# Substitutions in a minibinder against a GNAT family acetyltransferase

The target is an acetyltransferase (GNAT) family protein from Eubacteriales.

Target sequence: MYLKELWLCNDNDIYALFQSFPANENGFMNEAKDMPRDIFKQWVQKSEQAAMGIGLPAWKVPQTTYVLFNNDNKAVGVFKLRHYLNENLRNGSGHIGFGIGAAFRRQGYATAGLKLCLEKAKERGIDLAYLSCYKYNTGSLKAMLNCGAYIDHEDEQEYYTRIPLK

Starting binder sequence: SIAAFEAREKVAVAAEDVEGLKKIFKELEQYLKDNPLSGKEKDRVFSLMSIIILRAGVFEERQRQ

Here is the predicted structure of the unmutated complex.
Amino acid sequence: MYLKELWLCNDNDIYALFQSFPANENGFMNEAKDMPRDIFKQWVQKSEQAAMGIGLPAWKVPQTTYVLFNNDNKAVGVFKLRHYLNENLRNGSGHIGFGIGAAFRRQGYATAGLKLCLEKAKERGIDLAYLSCYKYNTGSLKAMLNCGAYIDHEDEQEYYTRIPLK
Amino acid sequence: SIAAFEAREKVAVAAEDVEGLKKIFKELEQYLKDNPLSGKEKDRVFSLMSIIILRAGVFEERQRQ
């Protein structure tokens, strides 16, 4: 299984995955929900500019969106890697957000994909990966813990986790 | 509420209402200033603002042609 940068994916291979997520599932935001194919294709192509930091609104940092493909070359999940933290990310969602397609859950894809995404983070010089999840989202927390996360702190709704990459 | 903004965005997109989308965007900017939001709530607002920028841009290009 492997990660591929969103802009390198054939949009036909990934459209169904992106439509299978709601717009917001457990804090994982899916901007592509309900996009017509022509808008989706443009959105896929624009993701390279976002990774280069080109044309970003003030509240965004450069971000690489990856698609996780299984050994049958099916798109099964999405992993977002922010290249660095602004104040909102430091105190919130952190470096990495991810979602696994509903049909592909409970097959180890979250853990496997997160390990691959953490290698990408390490290559960028991130020494301590910031993540978070809602407390009720035990699947996401388990994937983080399986990848060496510790709970740094919590509020009423969320765990804020860290994964050392050294 | 953030849900109310999301519902308004869907209606404006269905109507290809560029001016409506621009109005929603400005209201979201003010909403961020006026309200203490959690990290997840901010993500939700920022995601909606990003969708609005994309959709309005597409509709503006079509309307110029």

All structures and binding outcomes here come from computational prediction, and none has been measured in an experiment.

## Glu41Gln, Ile51Val and Gln63Arg

The first mutant combines Glu41Gln, Ile51Val and Gln63Arg in the binder's third helix, and predicted affinity rises over that of the starting design. Only position 51 touches the target steadily, and valine lies against target Glu31 just as the larger isoleucine does. The other substitutions make the binder more positive, but neither finds a lasting partner. The contacts do not explain the gain, and no single substitution can claim it. All three are carried forward in what is now the current lead.

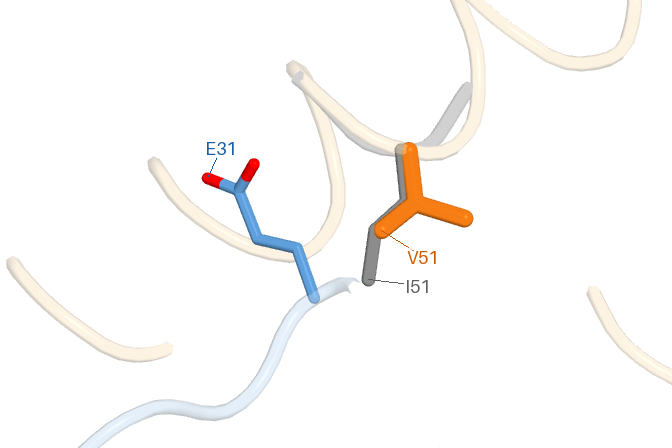
Ile51Val beside target Glu31, with the old side chain in gray, the new one in orange and target residues in blue. The close-ups each come from a single predicted structure, whose polar contacts are dashed; some don't hold up in repeat predictions, and the text doesn't count them.

## Asp43Met, Ser47Tyr and Arg55His

With Asp43Met, Ser47Tyr and Arg55His together, predicted affinity falls sharply. In the current lead, these positions span much of the third helix: Asp43 hydrogen-bonds to target Ser93, Ser47 rests on target Met29, and Arg55 lies against target Ile39. The mutant cannot be placed on the target with confidence, so its contacts are unknown. Methionine cannot reproduce the aspartate's hydrogen bonding, and tyrosine needs far more room than serine, but either explanation is conjecture. The mutant is set aside.

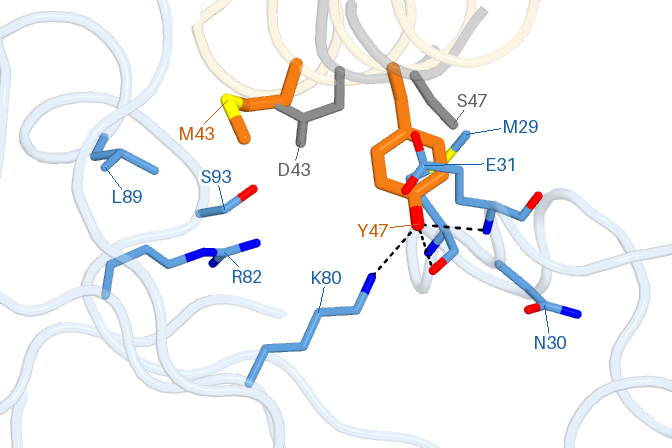
Ser47Tyr and Asp43Met, with target residues including Met29, Glu31 and Ser93.

## Ser47Met

Ser47Met on its own brings a large fall in predicted affinity. The new methionine still touches target Met29, but the binder shifts on the target. Farther along the helix, binder Arg55 leaves target Ile39 and binder Arg62 loses its salt bridge to target Asp38, while binder Leu54 comes against target Glu31. Two methionines might seem a good hydrophobic match, yet the displacement suggests that the helix sits too close to the target here to admit a long side chain. Ser47 stays.

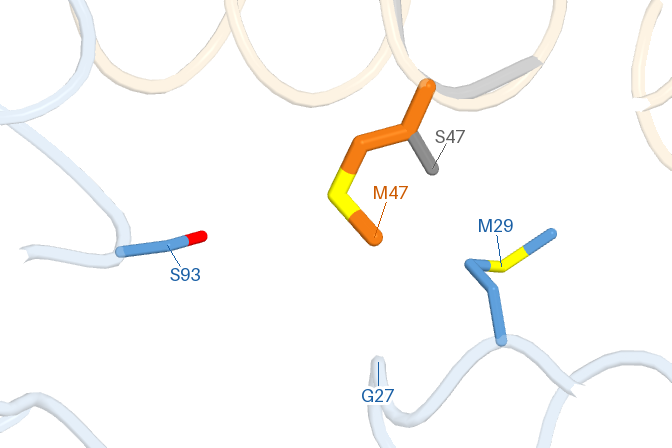
Ser47Met near target Gly27, Met29 and Ser93, with the old binder superimposed on the new pose.

## Lys40Arg

Predicted affinity rises with Lys40Arg, near the beginning of the third helix. The lysine nestles against target Gly27, Tyr134 and Glu158, forming a salt bridge with the glutamate and a hydrogen bond to target Ser132. Arginine keeps the packing and the salt bridge, but hydrogen-bonds to the backbone of Gly27 in place of Ser132. Binder Leu54 also gains contact with target Lys46.

The broad guanidinium group of arginine can donate hydrogen bonds in several directions, which probably helps it link the Gly27 loop to the strand bearing Glu158. This mutant becomes the current lead.

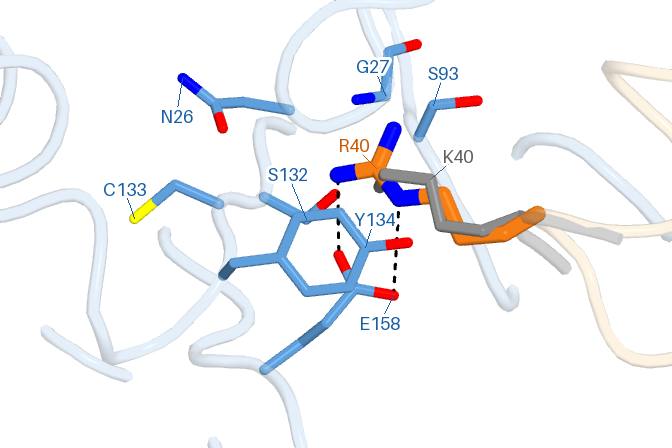
Lys40Arg among target residues including Gly27, Ser132, Tyr134 and Glu158.

## Met49Ile

Met49Ile makes predicted affinity fall. Both side chains lie against Trp59, in a loop of the target, so the contacts alone do not account for the difference. Methionine is flexible and can settle along an indole ring, whereas isoleucine is shorter and branches next to the backbone. A poorer fit to the ring is a plausible cause, and the current lead keeps Met49.

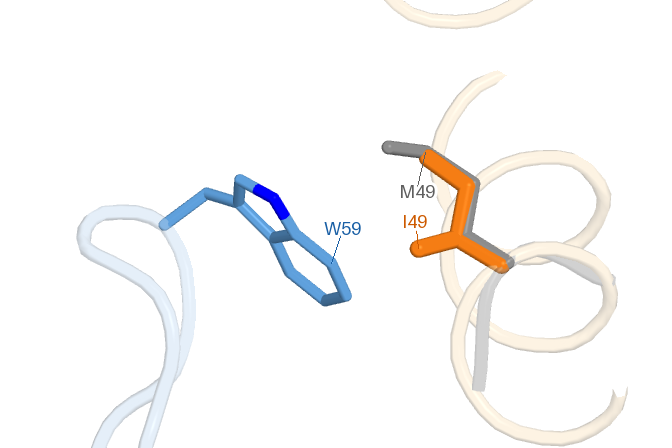
Met49Ile beside target Trp59.

## Lys42Arg, Asp43Ser and Arg44Gln

When the adjacent substitutions Lys42Arg, Asp43Ser and Arg44Gln are combined, predicted affinity falls steeply. In the current lead, Lys42 meets target Asn88, Asp43 bonds to target Ser93, and Arg44 leans on target Met29. In the mutant, Arg42 and Ser43 only graze Asn88, and Gln44 scarcely reaches target Asn24 and Met29. Binder Leu54 also parts from target Lys46. This stretch of helix appears to loosen as a whole, although the share of each substitution is unknown. None is kept.

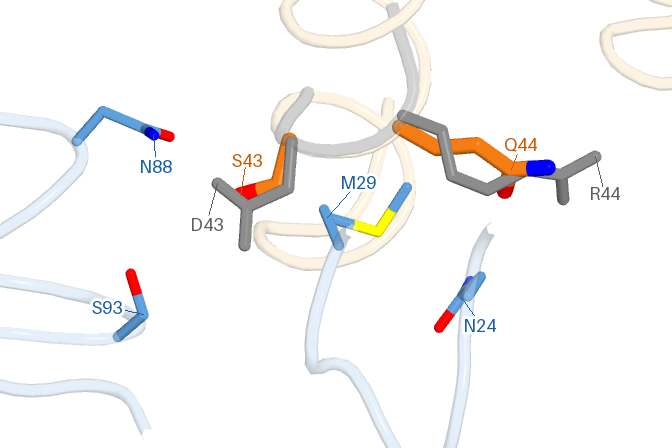
Arg44Gln and Asp43Ser, with target Asn24, Met29, Asn88 and Ser93.

## Ala4Glu

Ala4Glu leaves predicted affinity essentially unchanged. Position 4 belongs to the binder's first helix, and neither residue makes a persistent contact with the target. A charge added away from the interface presumably has little to attract or repel. The current lead retains alanine.

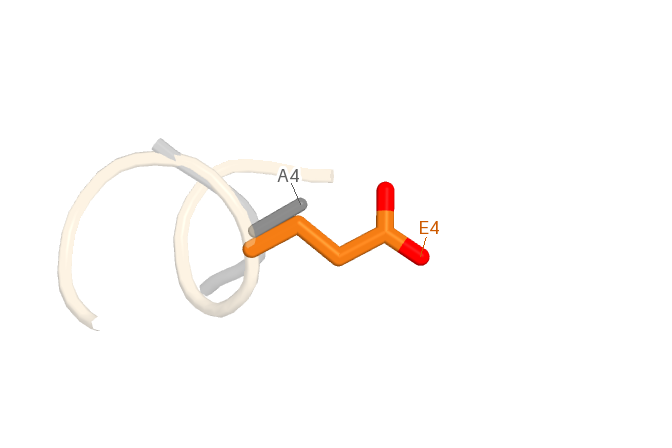
Ala4Glu, with no target residue near enough to be drawn.

## Arg44Ile

After Arg44Ile, predicted affinity stays about level. Isoleucine takes over the arginine's contact with target Met29, suggesting that this position contributes through its hydrocarbon portion and does not need a charge.

Other contacts rearrange. Binder Glu6, Asp43 and Ser50 gain hydrogen bonds to target Asn24, Asn88 and Trp59, respectively. Meanwhile, binder Leu54 separates from target Trp43 and Lys46, and binder Arg55 from target Ile39. The gains and losses may offset each other, and Arg44 remains.

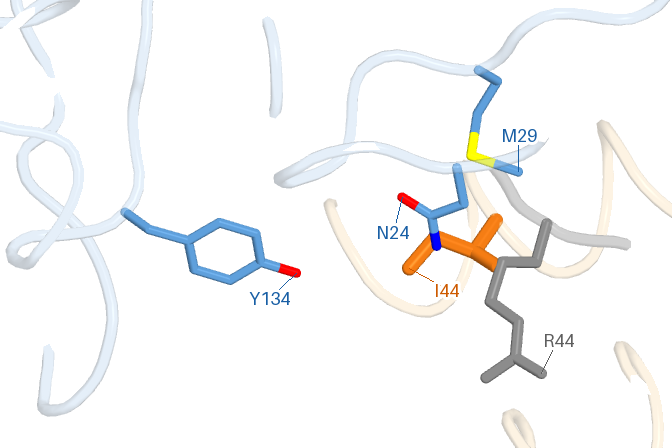
Arg44Ile near target Asn24, Met29 and Tyr134.

## Val58Met

The substitution Val58Met causes predicted affinity to fall markedly. Valine, late in the third helix, sits against Ile39 in a helix of the target. Methionine keeps that contact, but distant ones disappear: binder Arg40 no longer lies against target Gly27, and binder Arg44 leaves target Met29. Binder Leu54 loses target Lys46 as well. A helix is fairly rigid, so extra length at one end may lever the other end out of its seat. The current lead keeps the compact valine.

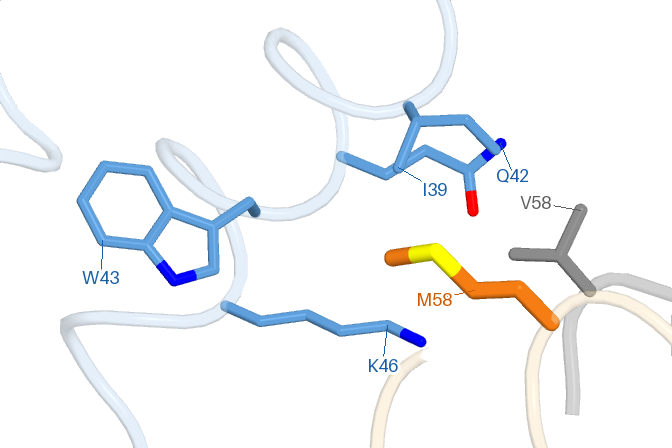
Val58Met facing target Ile39, Gln42, Trp43 and Lys46.

## Val18Ile, Ser50Asp and Arg55Tyr

Together, Val18Ile, Ser50Asp and Arg55Tyr produce no clear change in predicted affinity. Position 18, in the binder's second helix, has no stable target contact with either residue. Ser50 hydrogen-bonds to target Lys60; aspartate instead rests against that lysine in a salt bridge and hydrogen-bonds to target Trp59, but it also brings its negative charge close to target Glu31. Tyrosine at 55 touches target Ile39, as arginine does.

Repulsion may cancel the benefit of the salt bridge, although a neutral total can also conceal opposing effects of different substitutions. The mutant is not adopted.

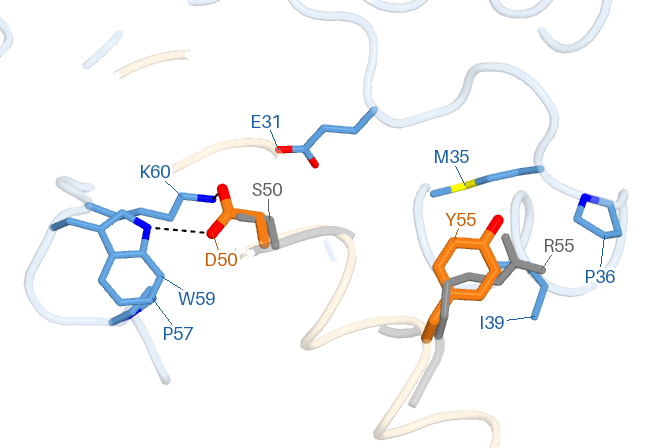
Ser50Asp and Arg55Tyr, with target residues including Glu31, Ile39, Trp59 and Lys60.

## Phe46Glu, Val51His and Val58Met

For the mutant carrying Phe46Glu, Val51His and Val58Met, predicted affinity falls a long way. Locally, it looks well connected. Glu46 stays against target Trp59, as phenylalanine does, and adds a hydrogen bond involving the backbone. His51 keeps the valine's contact with target Glu31 and bonds to its backbone. Met58 extends beyond target Ile39 to Gln42 and Trp43. Binder Ser50 and Arg55 also gain contacts, with target Trp59 and Met35, respectively.

However, binder Arg40 and Arg44 again lose their packing on target Gly27 and Met29, and binder Leu54 leaves target Met35. The first two losses echo Val58Met alone, which could account for much of the fall. New contacts do not guarantee a better overall fit, and the current lead stands.

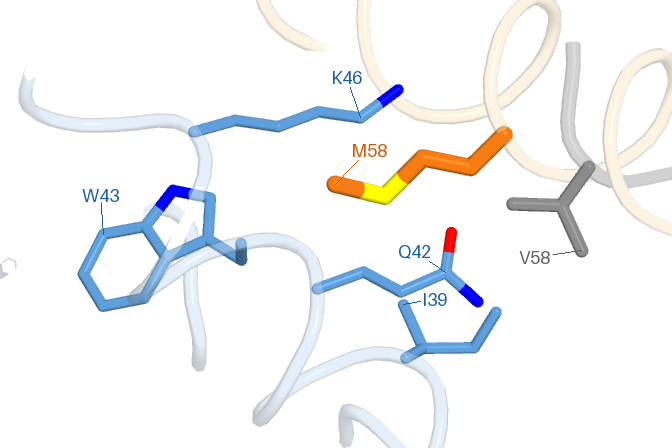
Val58Met alongside target Ile39, Gln42, Trp43 and Lys46.

## Lys42Ile

Lys42Ile makes little difference to predicted affinity. Isoleucine rests against target Asn88 just as lysine does, so the positive charge appears unimportant to this contact. Lys42 is retained.

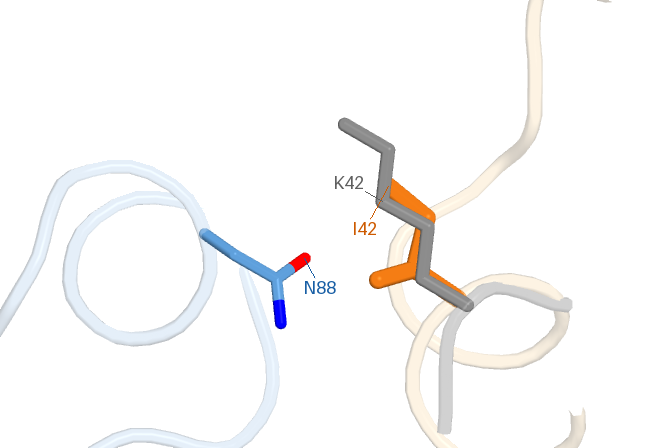
Lys42Ile beside target Asn88.

## Arg55Tyr

With Arg55Tyr as the only substitution, predicted affinity rises. Arginine touches target Ile39, whereas tyrosine covers both Ile39 and Met35. A flat aromatic ring is likely a better partner for this nonpolar patch than a flexible, charged chain.

The same substitution gave no net gain alongside Val18Ile and Ser50Asp, where the ring did not engage Met35. One or both of those companions may have masked its benefit. Tyr55 joins the current lead.

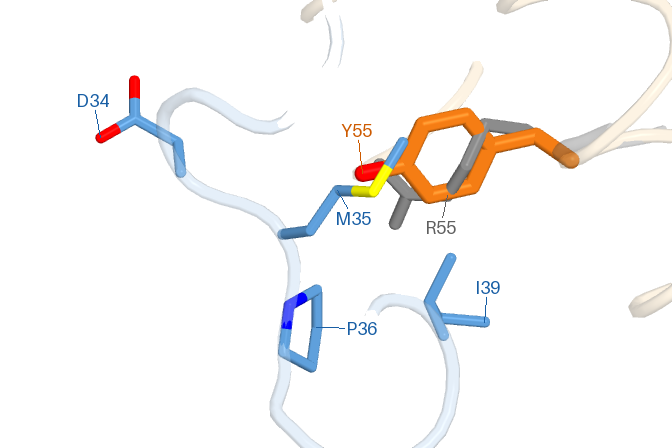
Arg55Tyr near target Asp34, Met35, Pro36 and Ile39.

## Asp43Asn, Leu54Ile and Arg62Glu

Predicted affinity falls when Asp43Asn, Leu54Ile and Arg62Glu are introduced together. Asn43 only brushes target Met29 and Ser93, without the aspartate's hydrogen bond to Ser93. Leu54 fits among target Met35, Ile39, Trp43 and Lys46, but its isomer isoleucine reaches only Trp43 and Lys46. At position 62, the salt bridge with target Asp38 gives way to a close approach of negative charges. Each change is a plausible liability, and this mutant cannot separate them. All are discarded.

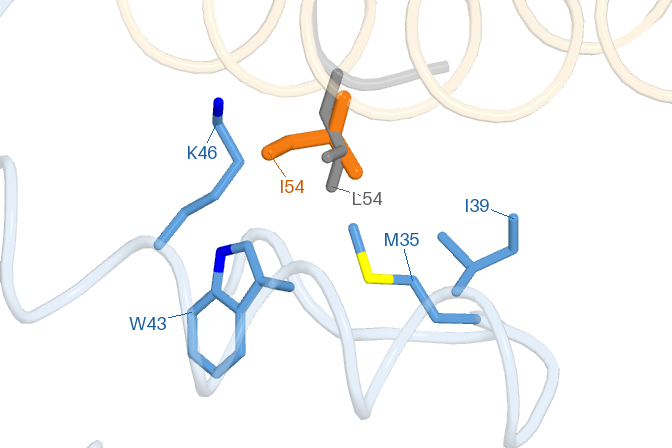
Leu54Ile among target Met35, Ile39, Trp43 and Lys46.

## Asp43Glu

Predicted affinity holds steady with Asp43Glu. Glutamate is longer by a methylene group but preserves the hydrogen bond to target Ser93. The site seems to accept a carboxylate at either length, and the current lead continues with aspartate.

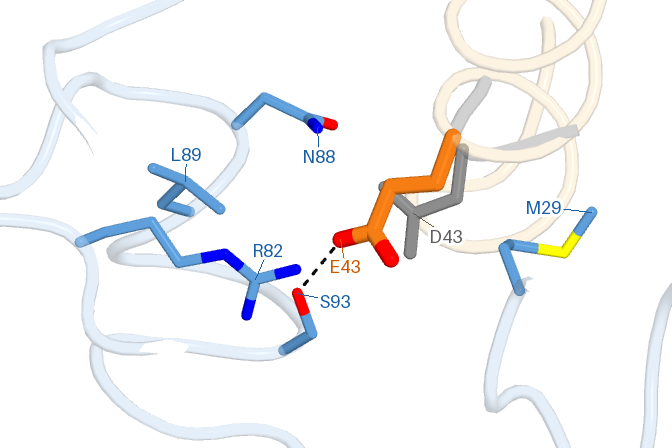
Asp43Glu with target residues including Arg82, Asn88 and Ser93.

## Arg40Tyr, Asp43Gly and Phe46Leu

Combining Arg40Tyr, Asp43Gly and Phe46Leu leads to a large fall in predicted affinity. Tyr40 still touches target Tyr134, but it turns to target Asn24, with which it hydrogen-bonds, and to Met29. The arginine's salt bridge to target Glu158 and bond to the Gly27 backbone are gone. Gly43 has no side chain to offer target Ser93 and makes only slight contact with Met29. Leu46 stays on target Trp59, while binder Tyr55 slips off target Met35.

Losing the polar anchors at 40 and 43 is a likely cause, and glycine may also weaken the helix, but these effects are not isolated. The mutant is dropped.

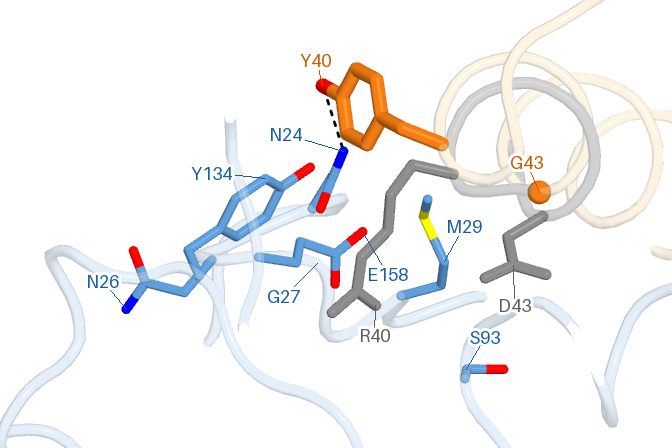
Arg40Tyr and Asp43Gly, with target residues including Asn24, Gly27, Ser93, Tyr134 and Glu158.

## Phe46Arg

Phe46Arg results in a fall in predicted affinity. Arginine remains against target Trp59, but binder Tyr55 loses its contact with target Met35. Although arginine can stack on tryptophan, the rigid, nonpolar phenyl ring probably fits this site better and may help hold the rest of the helix in position. Phe46 is kept.

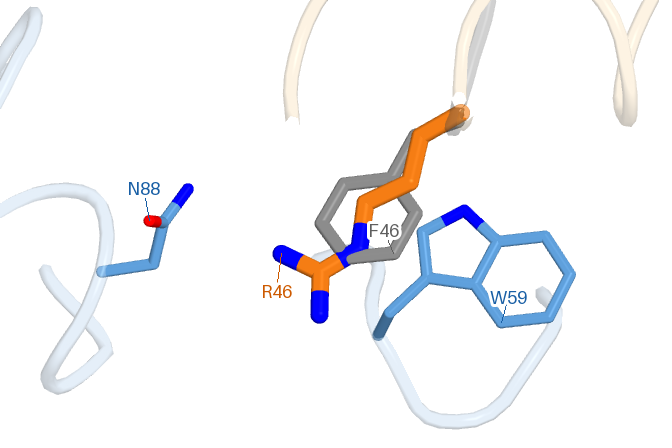
Phe46Arg near target Trp59 and Asn88.

## Ser47Trp

With Ser47Trp, predicted affinity falls sharply. Tryptophan extends the serine's contact with target Met29 to Glu31, and binder Asp43 gains a hydrogen bond to target Asn88. On either side, though, packing is lost: binder Arg40 from target Gly27, and binder Leu54 from target Trp43 and Lys46. The bulky ring seems to act as a wedge. Methionine at 47, and tyrosine in a combined mutant, also fared badly, consistent with a site that has little room. Serine stays in the current lead.

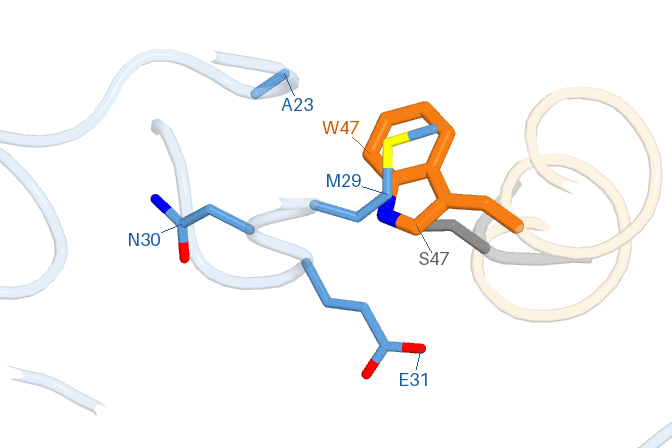
Ser47Trp next to target Ala23, Met29, Asn30 and Glu31.

## Lys42Phe

Lys42Phe leaves predicted affinity about where it was. Phenylalanine contacts target Asn88, as lysine and isoleucine do. Such different side chains giving similar results suggests a permissive position, and the substitution is not carried forward.

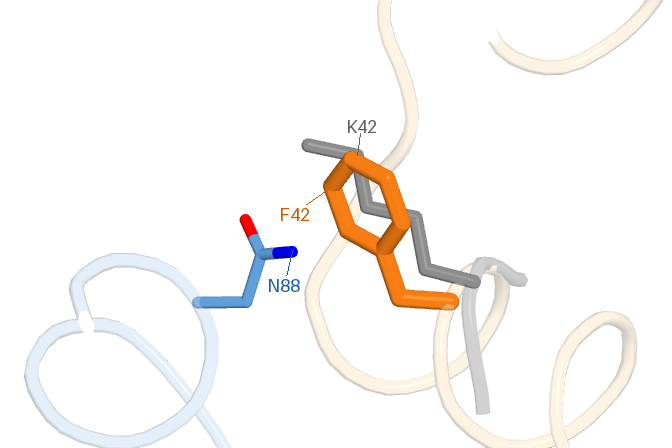
Lys42Phe beside target Asn88.

## What the target asks of a binder

The best design is the Arg55Tyr mutant, which also carries Lys40Arg, Glu41Gln, Ile51Val and Gln63Arg. Its predicted affinity is far above that of the starting design, and its interface is modelled with confidence.

Final binder sequence: SIAAFEAREKVAVAAEDVEGLKKIFKELEQYLKDNPLSGRQKDRVFSLMSVIILYAGVFEERRRQ

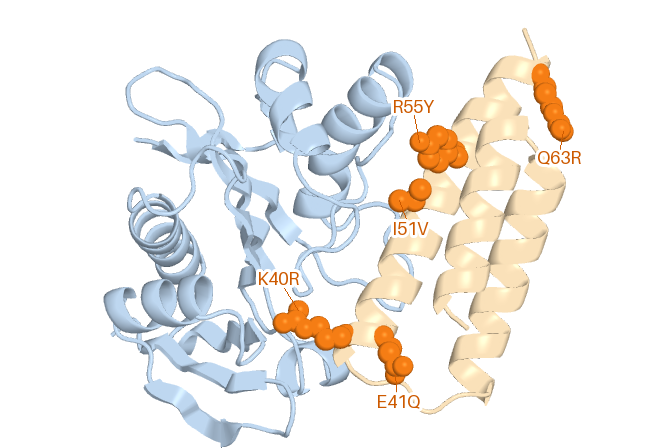
The whole final complex, with the target in pale blue, the binder in pale orange and the side chains that differ from the start as orange spheres.

The binder's third helix carries the interface. At its near end, the predictions favor arginine at 40, linking target Glu158 and the Gly27 backbone, and are equally content with aspartate or glutamate at 43 for target Ser93. Position 42 tolerates lysine, isoleucine or phenylalanine, and position 44 accepts arginine or isoleucine against target Met29.

In the middle, they favor a small residue at 47, with phenylalanine at 46 and methionine at 49 against target Trp59. Ser50 bonds to target Lys60, and Val51 rests on target Glu31. At the far end, the preferred arrangement sets Leu54, an aromatic Tyr55 and a compact Val58 on the target's nonpolar patch around Met35 and Ile39, with Arg62 paired to target Asp38.

The predictions argue most strongly against extra bulk at 47 and 58, where a larger side chain keeps its local contact while disturbing others along the helix. They also disfavor isoleucine at 49 and arginine at 46. On the weaker evidence of combined mutants, they discourage removing the charges at 40 and 43, exchanging Leu54 for isoleucine, or placing an acid opposite target Asp38.